Side-chain swaps in a nanobody against a Peronosporaceae saccharopine dehydrogenase domain

The surface this nanobody covers runs from an extended N-terminal segment, across a patch of small nonpolar residues, to a short helix and its flanking loops. It belongs to the saccharopine dehydrogenase NADP binding domain-containing protein of Peronosporaceae. Every structure and binding verdict here comes from computation, with no experiment behind it.

The target sequence is: MPSTRNVTDKRFDVVVYGATGFTGSLVARYVAAESESAVGNPSAIKWALAARSATKLTQVKEQLKTELPEVDPALIDAIPVVVADSSNEESLVQMVQQTKVVVSLVGPYKLYGELLIKACAENGGALL

The starting nanobody is: EVQLVESGGGLVQAGGSLRLSCVASGIDIRLYGMAWYRQPPGNERDWVATIGSSATSYADSVKGRFTVSRDNAKNTLYLQMNSLEPEDTATYYCWDYAYHIWGQGTLVTVSS

This is the structural model for those sequences.
């Protein structure tokens, strides 16, 4: 049966913001493992990576390929992306509106977290 | 509205070839990963191939025989299937990693 989905629904279950370094690789590995399915299960986790620019997202994916040798690089390439800058409230709002949960790995909350916390509180997003 | 529509299936003799197409609308396939799956009669869907931004991957059972590709100008995903075997008989579906949408499927029947 063909299926169709409205683009204005919360597209993702989880967006991982700032998935760089060792900790970011572990979170991405967990989410990737949970979202992989041999049969394309509709209940599979829909997730995306977020960073401040398209260039940074390319760098994140290349680092993930290095850090996750057990994961097929085509699957890492396939991960959807969202551009959001922690200093740009509108970009954070747009990110939160696309996802149920944000996992933020970008810096200490004091330096970036007030705008993201506000965006999540005002737009129905969970922040971890 | 995001929609995927597969075509190109049919009846083919073992050893033959087919090219399947998946036309996407409402999504830019350049920005997201896409995949092909297949569902043999009476069985669950099996992964066939994935294409990302720069890399491709294939199930062991199809490596060297199947090639996934896309035409960005037509927003269309392809599966070139060569050296077909009866066990390749299945309904073939395309899939997108962003919306987790299936197409309606296109039936491929490989006769011996």
């Amino acid at each position: 049966m063909p299926s169709t989905r409205n683009v204005t629904d919360k597209r993702f279950d989880v967006v991982v913001y700032g998935a760089t370094g060792f900790t970011g690789s572990l979170v991405a590995r967990y989410v990737a493992a949970e979202s992989e399915s041999a049969v394309g299960n509709p209940s599979a986790i829909k997730w995306a990576l977020a960073a401040r620019s398209a260039t940074k997202l390319t760098q994140v994916k290349e680092q993930l390929k290095t850090e996750l040798p057990e994961v097929d690089p085509a699957l890492i390439d396939a991960i959807p992306v969202v551009v959001a800058d922690s200093s740009n409230e509108e970009s954070l709002v747009q990110m939160v509106q696309q996802t149920k949960v944000v996992v933020s790995l970008v810096g200490p909350y004091k330096l970036y977290g007030e705008l993201l916390i506000k965006a999540c509180a005002e737009n129905g997003g969970a922040l971890l | 509205e995001v929609q995927l529509v597969e075509s190109g299936g049919g009846l083919v003799q073992a050893g033959g070839s087919l090219r399947l197409s998946c036309v996407a609308s409402g999504i830019d396939i350049r920005l997201y990963g896409m995949a092909w799956y297949r569902q043999p009669p009476g069985n669950e869907r099996d992964w066939v191939a994935t294409i990302g931004s720069s890399a491709t991957s294939y199930a062991d059972s199809v490596k060297g025989r199947f090639t996934v590709s896309r035409d960005n100008a037509k927003n269309t995903l392809y599966l070139q299937m060569n050296s077909l075997e009866p066990e390749d008989t299945a309904t073939y579906y395309c899939w997108d990693y962003a919306y987790h949408i299936w197409g309606q499927g296109t039936l491929v029947t490989v006769s011996s």

Numbering is sequential along each chain, without an antibody scheme. Each step makes one or two swaps in the parent, the best nanobody so far. Target residues are always marked as such.

Step 1 is G33→S/T50→I. G33 in CDR1 shares a backbone hydrogen bond with target A78, and T50 in CDR2 rests against target A74. The variant's predicted binding is far weaker than the parent's. No reliable complex emerges. Both positions may lack room beside the target helix, though their effects cannot be separated.

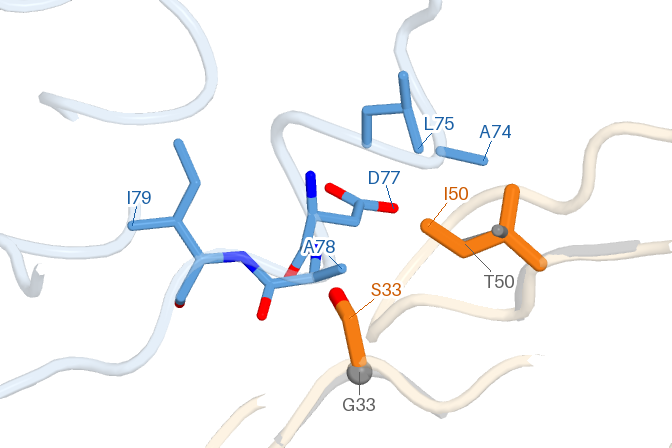
G33→S/T50→I is overlaid on the parent's pose near target A74 and A78, with old side chains gray, new ones orange and target residues blue. These views use one predicted model apiece and draw its polar contacts as dashes; the text counts only contacts that most of the models share.

Step 2 is T50→F/I101→Y. T50 meets target A74, while I101 in CDR3 lies along target S3 and R5. Compared with the parent, this binder shows a large loss of predicted affinity. Its placement is uncertain, but crowding by a ring at position 50 is plausible.

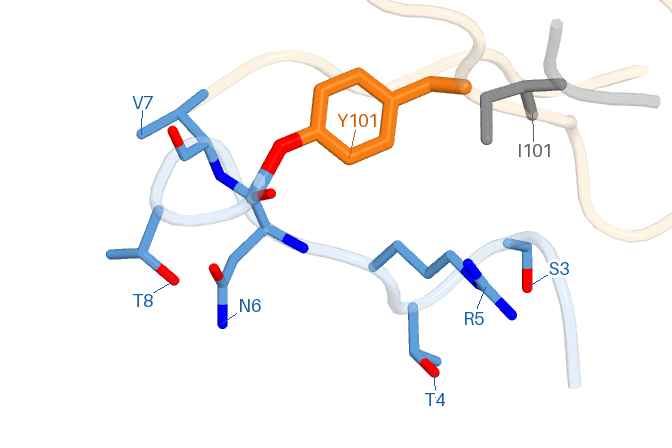
I101→Y is shown beside target S3 through T8.

Step 3 is S53→H/Y99→W. S53 in CDR2 grazes target D77, and Y99 in CDR3 lies against target R11 and hydrogen bonds to it. Judging by the prediction, the variant may well bind as tightly as the parent, which stays. H53 remains peripheral, and W99 keeps the packing without the hydrogen bond, suggesting that this bond is dispensable.

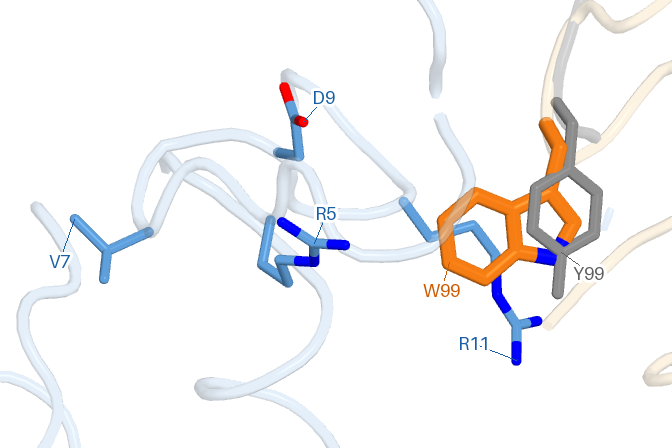
Y99→W is shown with target R5, V7, D9 and R11.

Step 4 is G33→P, at the glycine whose backbone pairs with target A78. In the modelled complex, the variant binds far less favorably than the parent. It finds no dependable orientation. Proline adds bulk, restricts the backbone and lacks an amide hydrogen, any of which could spoil this close approach.

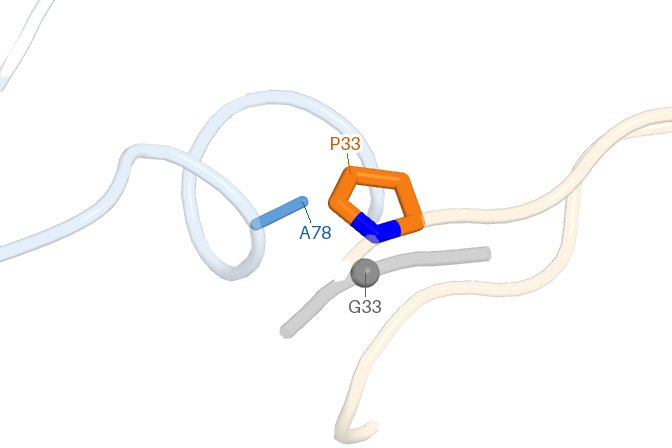
G33→P is shown opposite target A78.

Step 5 is A98→S, at a CDR3 alanine touching target P80. Set against the parent, its predicted binding is superior, and the swap is carried forward. S98 still touches that proline and adds a hydrogen bond to target R11, while G33 loses its backbone bond to target A78. A small hydroxyl probably suits this boundary between nonpolar and charged surface.

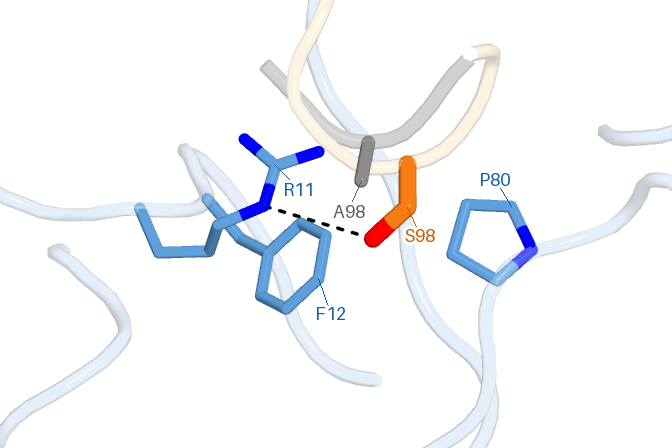
A98→S is shown with target R11, F12 and P80.

Step 6 is Y97→F, in CDR3, where the tyrosine sits against target V39, L75 and A78. Computed binding is on par with the parent's, and the swap is not kept. F97 reaches the same three nonpolar residues, so the ring appears to do the work, with little help from the hydroxyl.

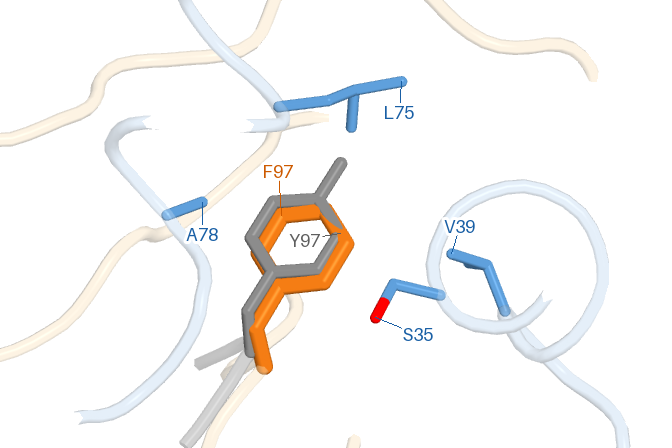
Y97→F is shown among target S35, V39, L75 and A78.

Step 7 is Y32→D/S53→Q. In this parent, Y32 in CDR1 only brushes target V81, and the backbone of S53 hydrogen bonds to target D77. The binder carrying both swaps gains predicted affinity and becomes the parent. D32 forms a salt bridge with target R11, and Q53 preserves the backbone bond. The new charge pair is the likelier cause, although neither swap is tested alone.

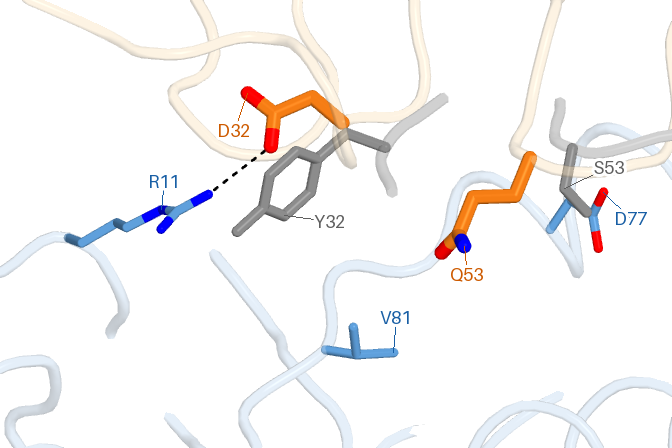
Y32→D/S53→Q is shown with target R11, D77 and V81.

Step 8 is A55→S. This CDR2 alanine nestles against target P73 and A74, and its backbone bonds to target D77. Taken alone, the swap is expected to leave binding less tight than the parent's. S55 adds a side-chain hydrogen bond to target D77 but gives up both packing contacts. The methyl group's fit seems worth more than another bond to an already well-partnered aspartate.

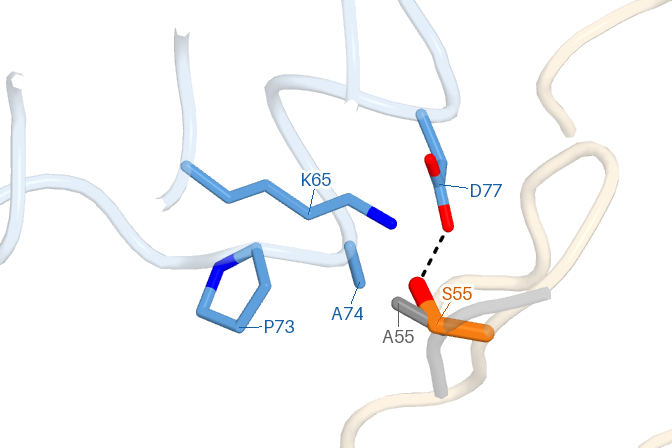
A55→S is shown with target K65, P73, A74 and D77.

Step 9 is S57→N/Y99→L. S57 in CDR2 hydrogen bonds to target D72, and Y99 leans on target R11. Beside the parent, the variant's computed binding proves far inferior. Both new residues retain those contacts, though A55 slips off target P73. So small a change does not explain so large a drop.

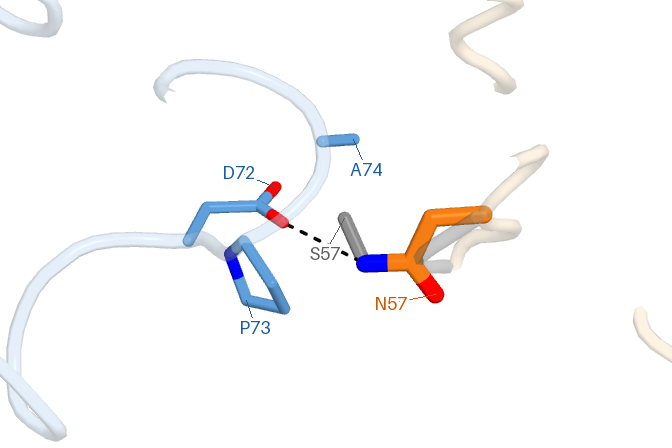
S57→N is shown with target D72, P73 and A74.

Step 10 is T56→I/Y99→E. T56 in CDR2 hardly reaches target A74, and Y99 rests on target R11. The variant is predicted to bind more favorably than the parent and replaces it. I56 stays marginal, whereas E99 lies against target R5 and R11 and forms salt bridges with both. Framework E1 and V2 also regain hydrogen bonds, to target T4 and R5 respectively. A carboxylate between two arginines probably drives the gain, though a contribution from I56 cannot be excluded.

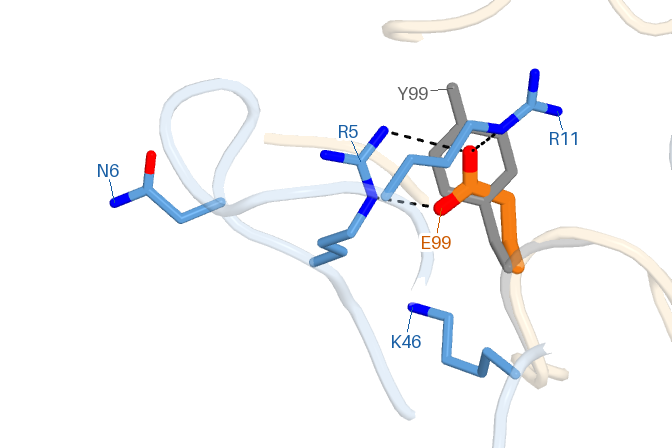
Y99→E is shown with target R5, N6, R11 and K46.

Step 11 is T50→F, now by itself, at the threonine against target A74. Predicted binding is far weaker than the parent's. The model cannot place the binder with confidence. This swap alone is enough for a large loss, which supports the idea that the space facing the helix is too tight for a ring.

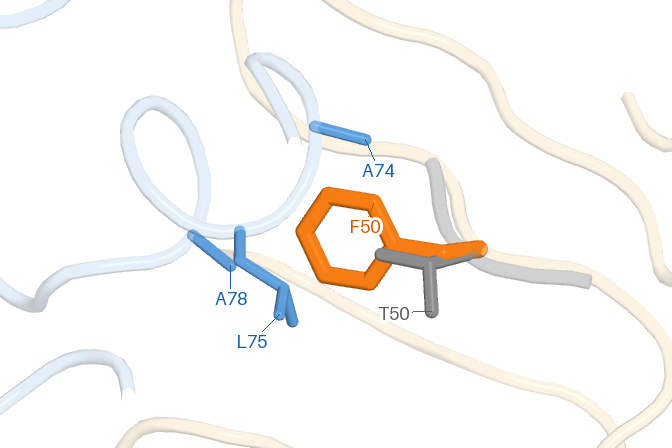
T50→F is overlaid on the parent's pose near target A74, L75 and A78.

Step 12 is Q53→N/W95→E. Q53 bonds through its backbone to target D77, and W95 in CDR3 covers target A38 and V39. Relative to the parent, the binder suffers a large loss of predicted affinity. There is no trustworthy structure to inspect. Since position 53 accepts several side chains, suspicion falls on putting a charge where a broad ring covered nonpolar surface.

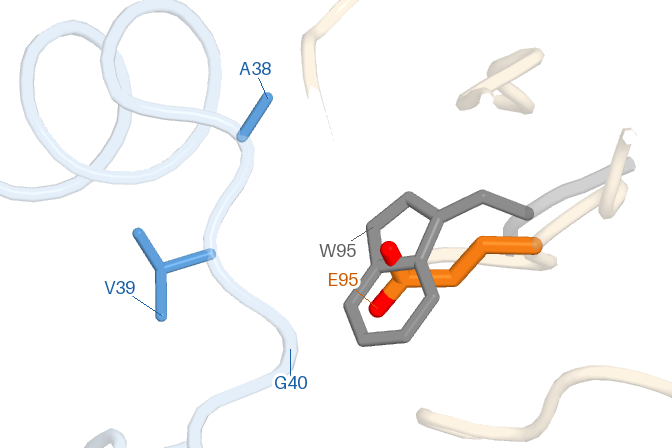
W95→E is shown with target A38, V39 and G40.

Step 13 is A55→I/H100→D. A55 contacts target P73, A74 and D77, while H100 in CDR3 lies against target K46. This variant is expected to bind far less tightly than the parent. Its contacts are unresolved. Aspartate near lysine looks attractive, but isoleucine may overfill the alanine's niche, or the histidine's packing may itself matter.

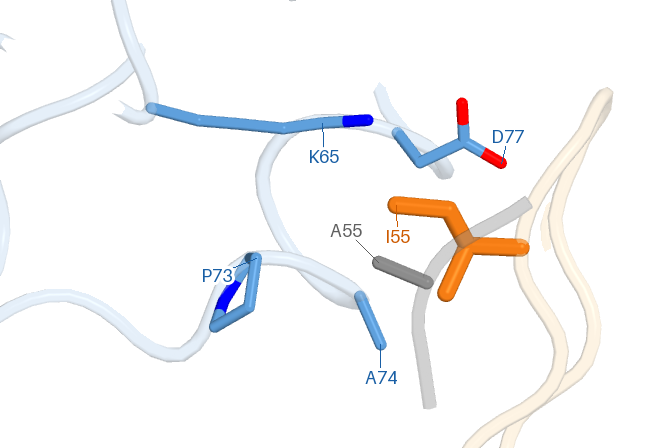
A55→I is shown with target K65, P73, A74 and D77.

Step 14 is W95→I/S98→W. W95 covers target A38 and V39, and S98 now touches just target P80. Set against the parent, predicted binding is far inferior. No convincing arrangement is found. The pair may open a gap at position 95 while crowding position 98, and either could account for the result.

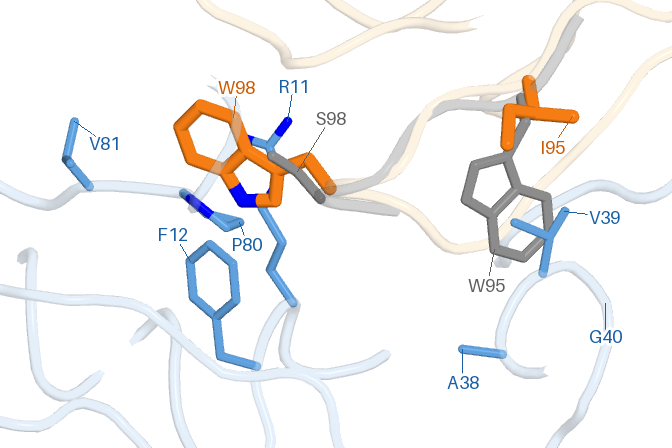
W95→I/S98→W is shown with target R11, A38, V39 and P80.

Step 15 is G33→H/E99→D. G33 skims target A78, and E99 bridges target R5 and R11. As modelled, the variant binds far less favorably than the parent. Its position on the target is unclear. Histidine may not fit where glycine did, consistent with the serine and proline variants, and the shorter aspartate may struggle to reach both arginines.

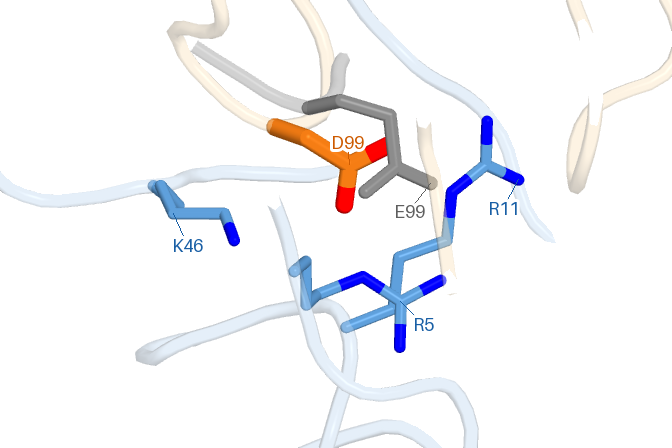
E99→D is overlaid on the parent's pose near target R5, R11 and K46.

Step 16 is I56→R/I101→Y. I56 is at the fringe of target A74, and I101 lies on target S3 and T4. Computed binding is weaker than the parent's. R56 remains at the fringe, while Y101 keeps the packing, extends it to target R5 and bonds to that residue's backbone. However, E1 and W102 lose hydrogen bonds to target T4 and M1 respectively, and E99 loses its packing against target R11. The ring may displace the target's N-terminal segment, although the added positive charge could also matter.

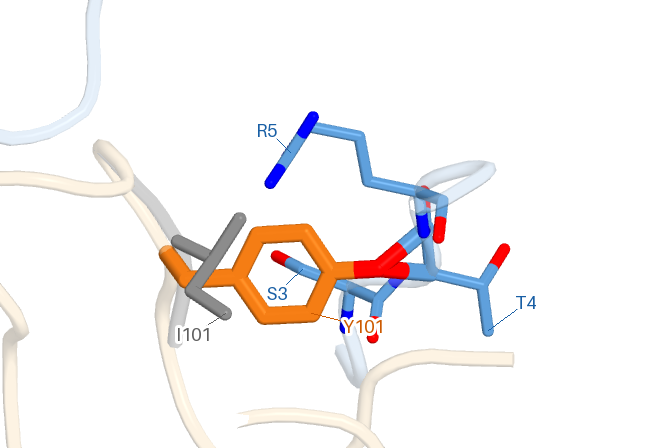
I101→Y is shown with target S3, T4 and R5.

Step 17 is D32→R/G52→F. D32 pairs with target R11, and G52 in CDR2 lightly touches target D77. Compared with the parent, this binder shows a large loss of predicted affinity. No firm pose is available, but arginine would probably repel target R11, and phenylalanine may collide with the helix.

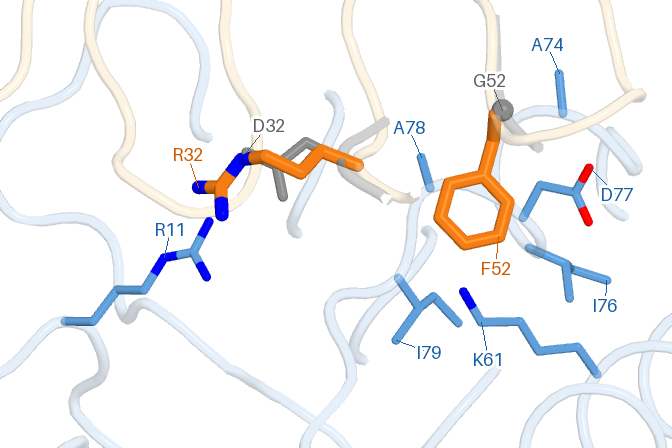
D32→R/G52→F is overlaid on the parent's pose near target R11, A74, D77 and A78.

The best design overall is the one from step 10, carrying Y32→D/S53→Q/T56→I/A98→S/Y99→E. It is predicted to bind far better than the starting nanobody, and its interface is modelled with confidence.

Its sequence is: EVQLVESGGGLVQAGGSLRLSCVASGIDIRLDGMAWYRQPPGNERDWVATIGQSAISYADSVKGRFTVSRDNAKNTLYLQMNSLEPEDTATYYCWDYSEHIWGQGTLVTVSS

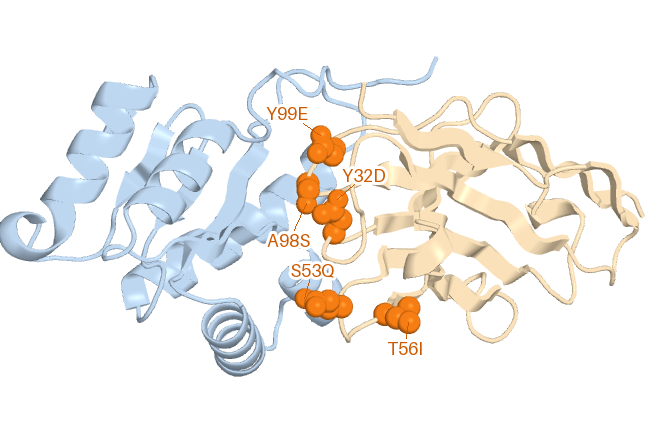
The whole final complex is shown with the target pale blue, the binder pale orange and the side chains that differ from the start as orange spheres.

The predictions favor a binder that meets target R5 and R11 with acidic side chains, here D32 and E99, although each arrived with a companion swap. They also favor serine over alanine at position 98, the only gain isolated by a single swap, even though its hydrogen bond to target R11 is absent from the final model. Over the nonpolar patch they favor aromatic rings: tryptophan at 95 against target A38 and V39, and tyrosine or phenylalanine at 97 against target L75 and A78.

Along the helix, the favored binder stays compact, with G33, T50, G52 and A55, while CDR2 supplies hydrogen bonds to target K65, D72 and D77. At the target's N-terminus, it keeps I101 and the framework hydrogen bonds of E1, V2 and W102. Position 53 appears forgiving. The clearest things to avoid are proline at 33, phenylalanine at 50 and serine at 55. Paired swaps also argue, less directly, against positive charge at 32, bulk at 52, 55, 98 or 101, and removing the ring at 95. In these models, an extra hydrogen bond does not reliably repay the packing it disturbs.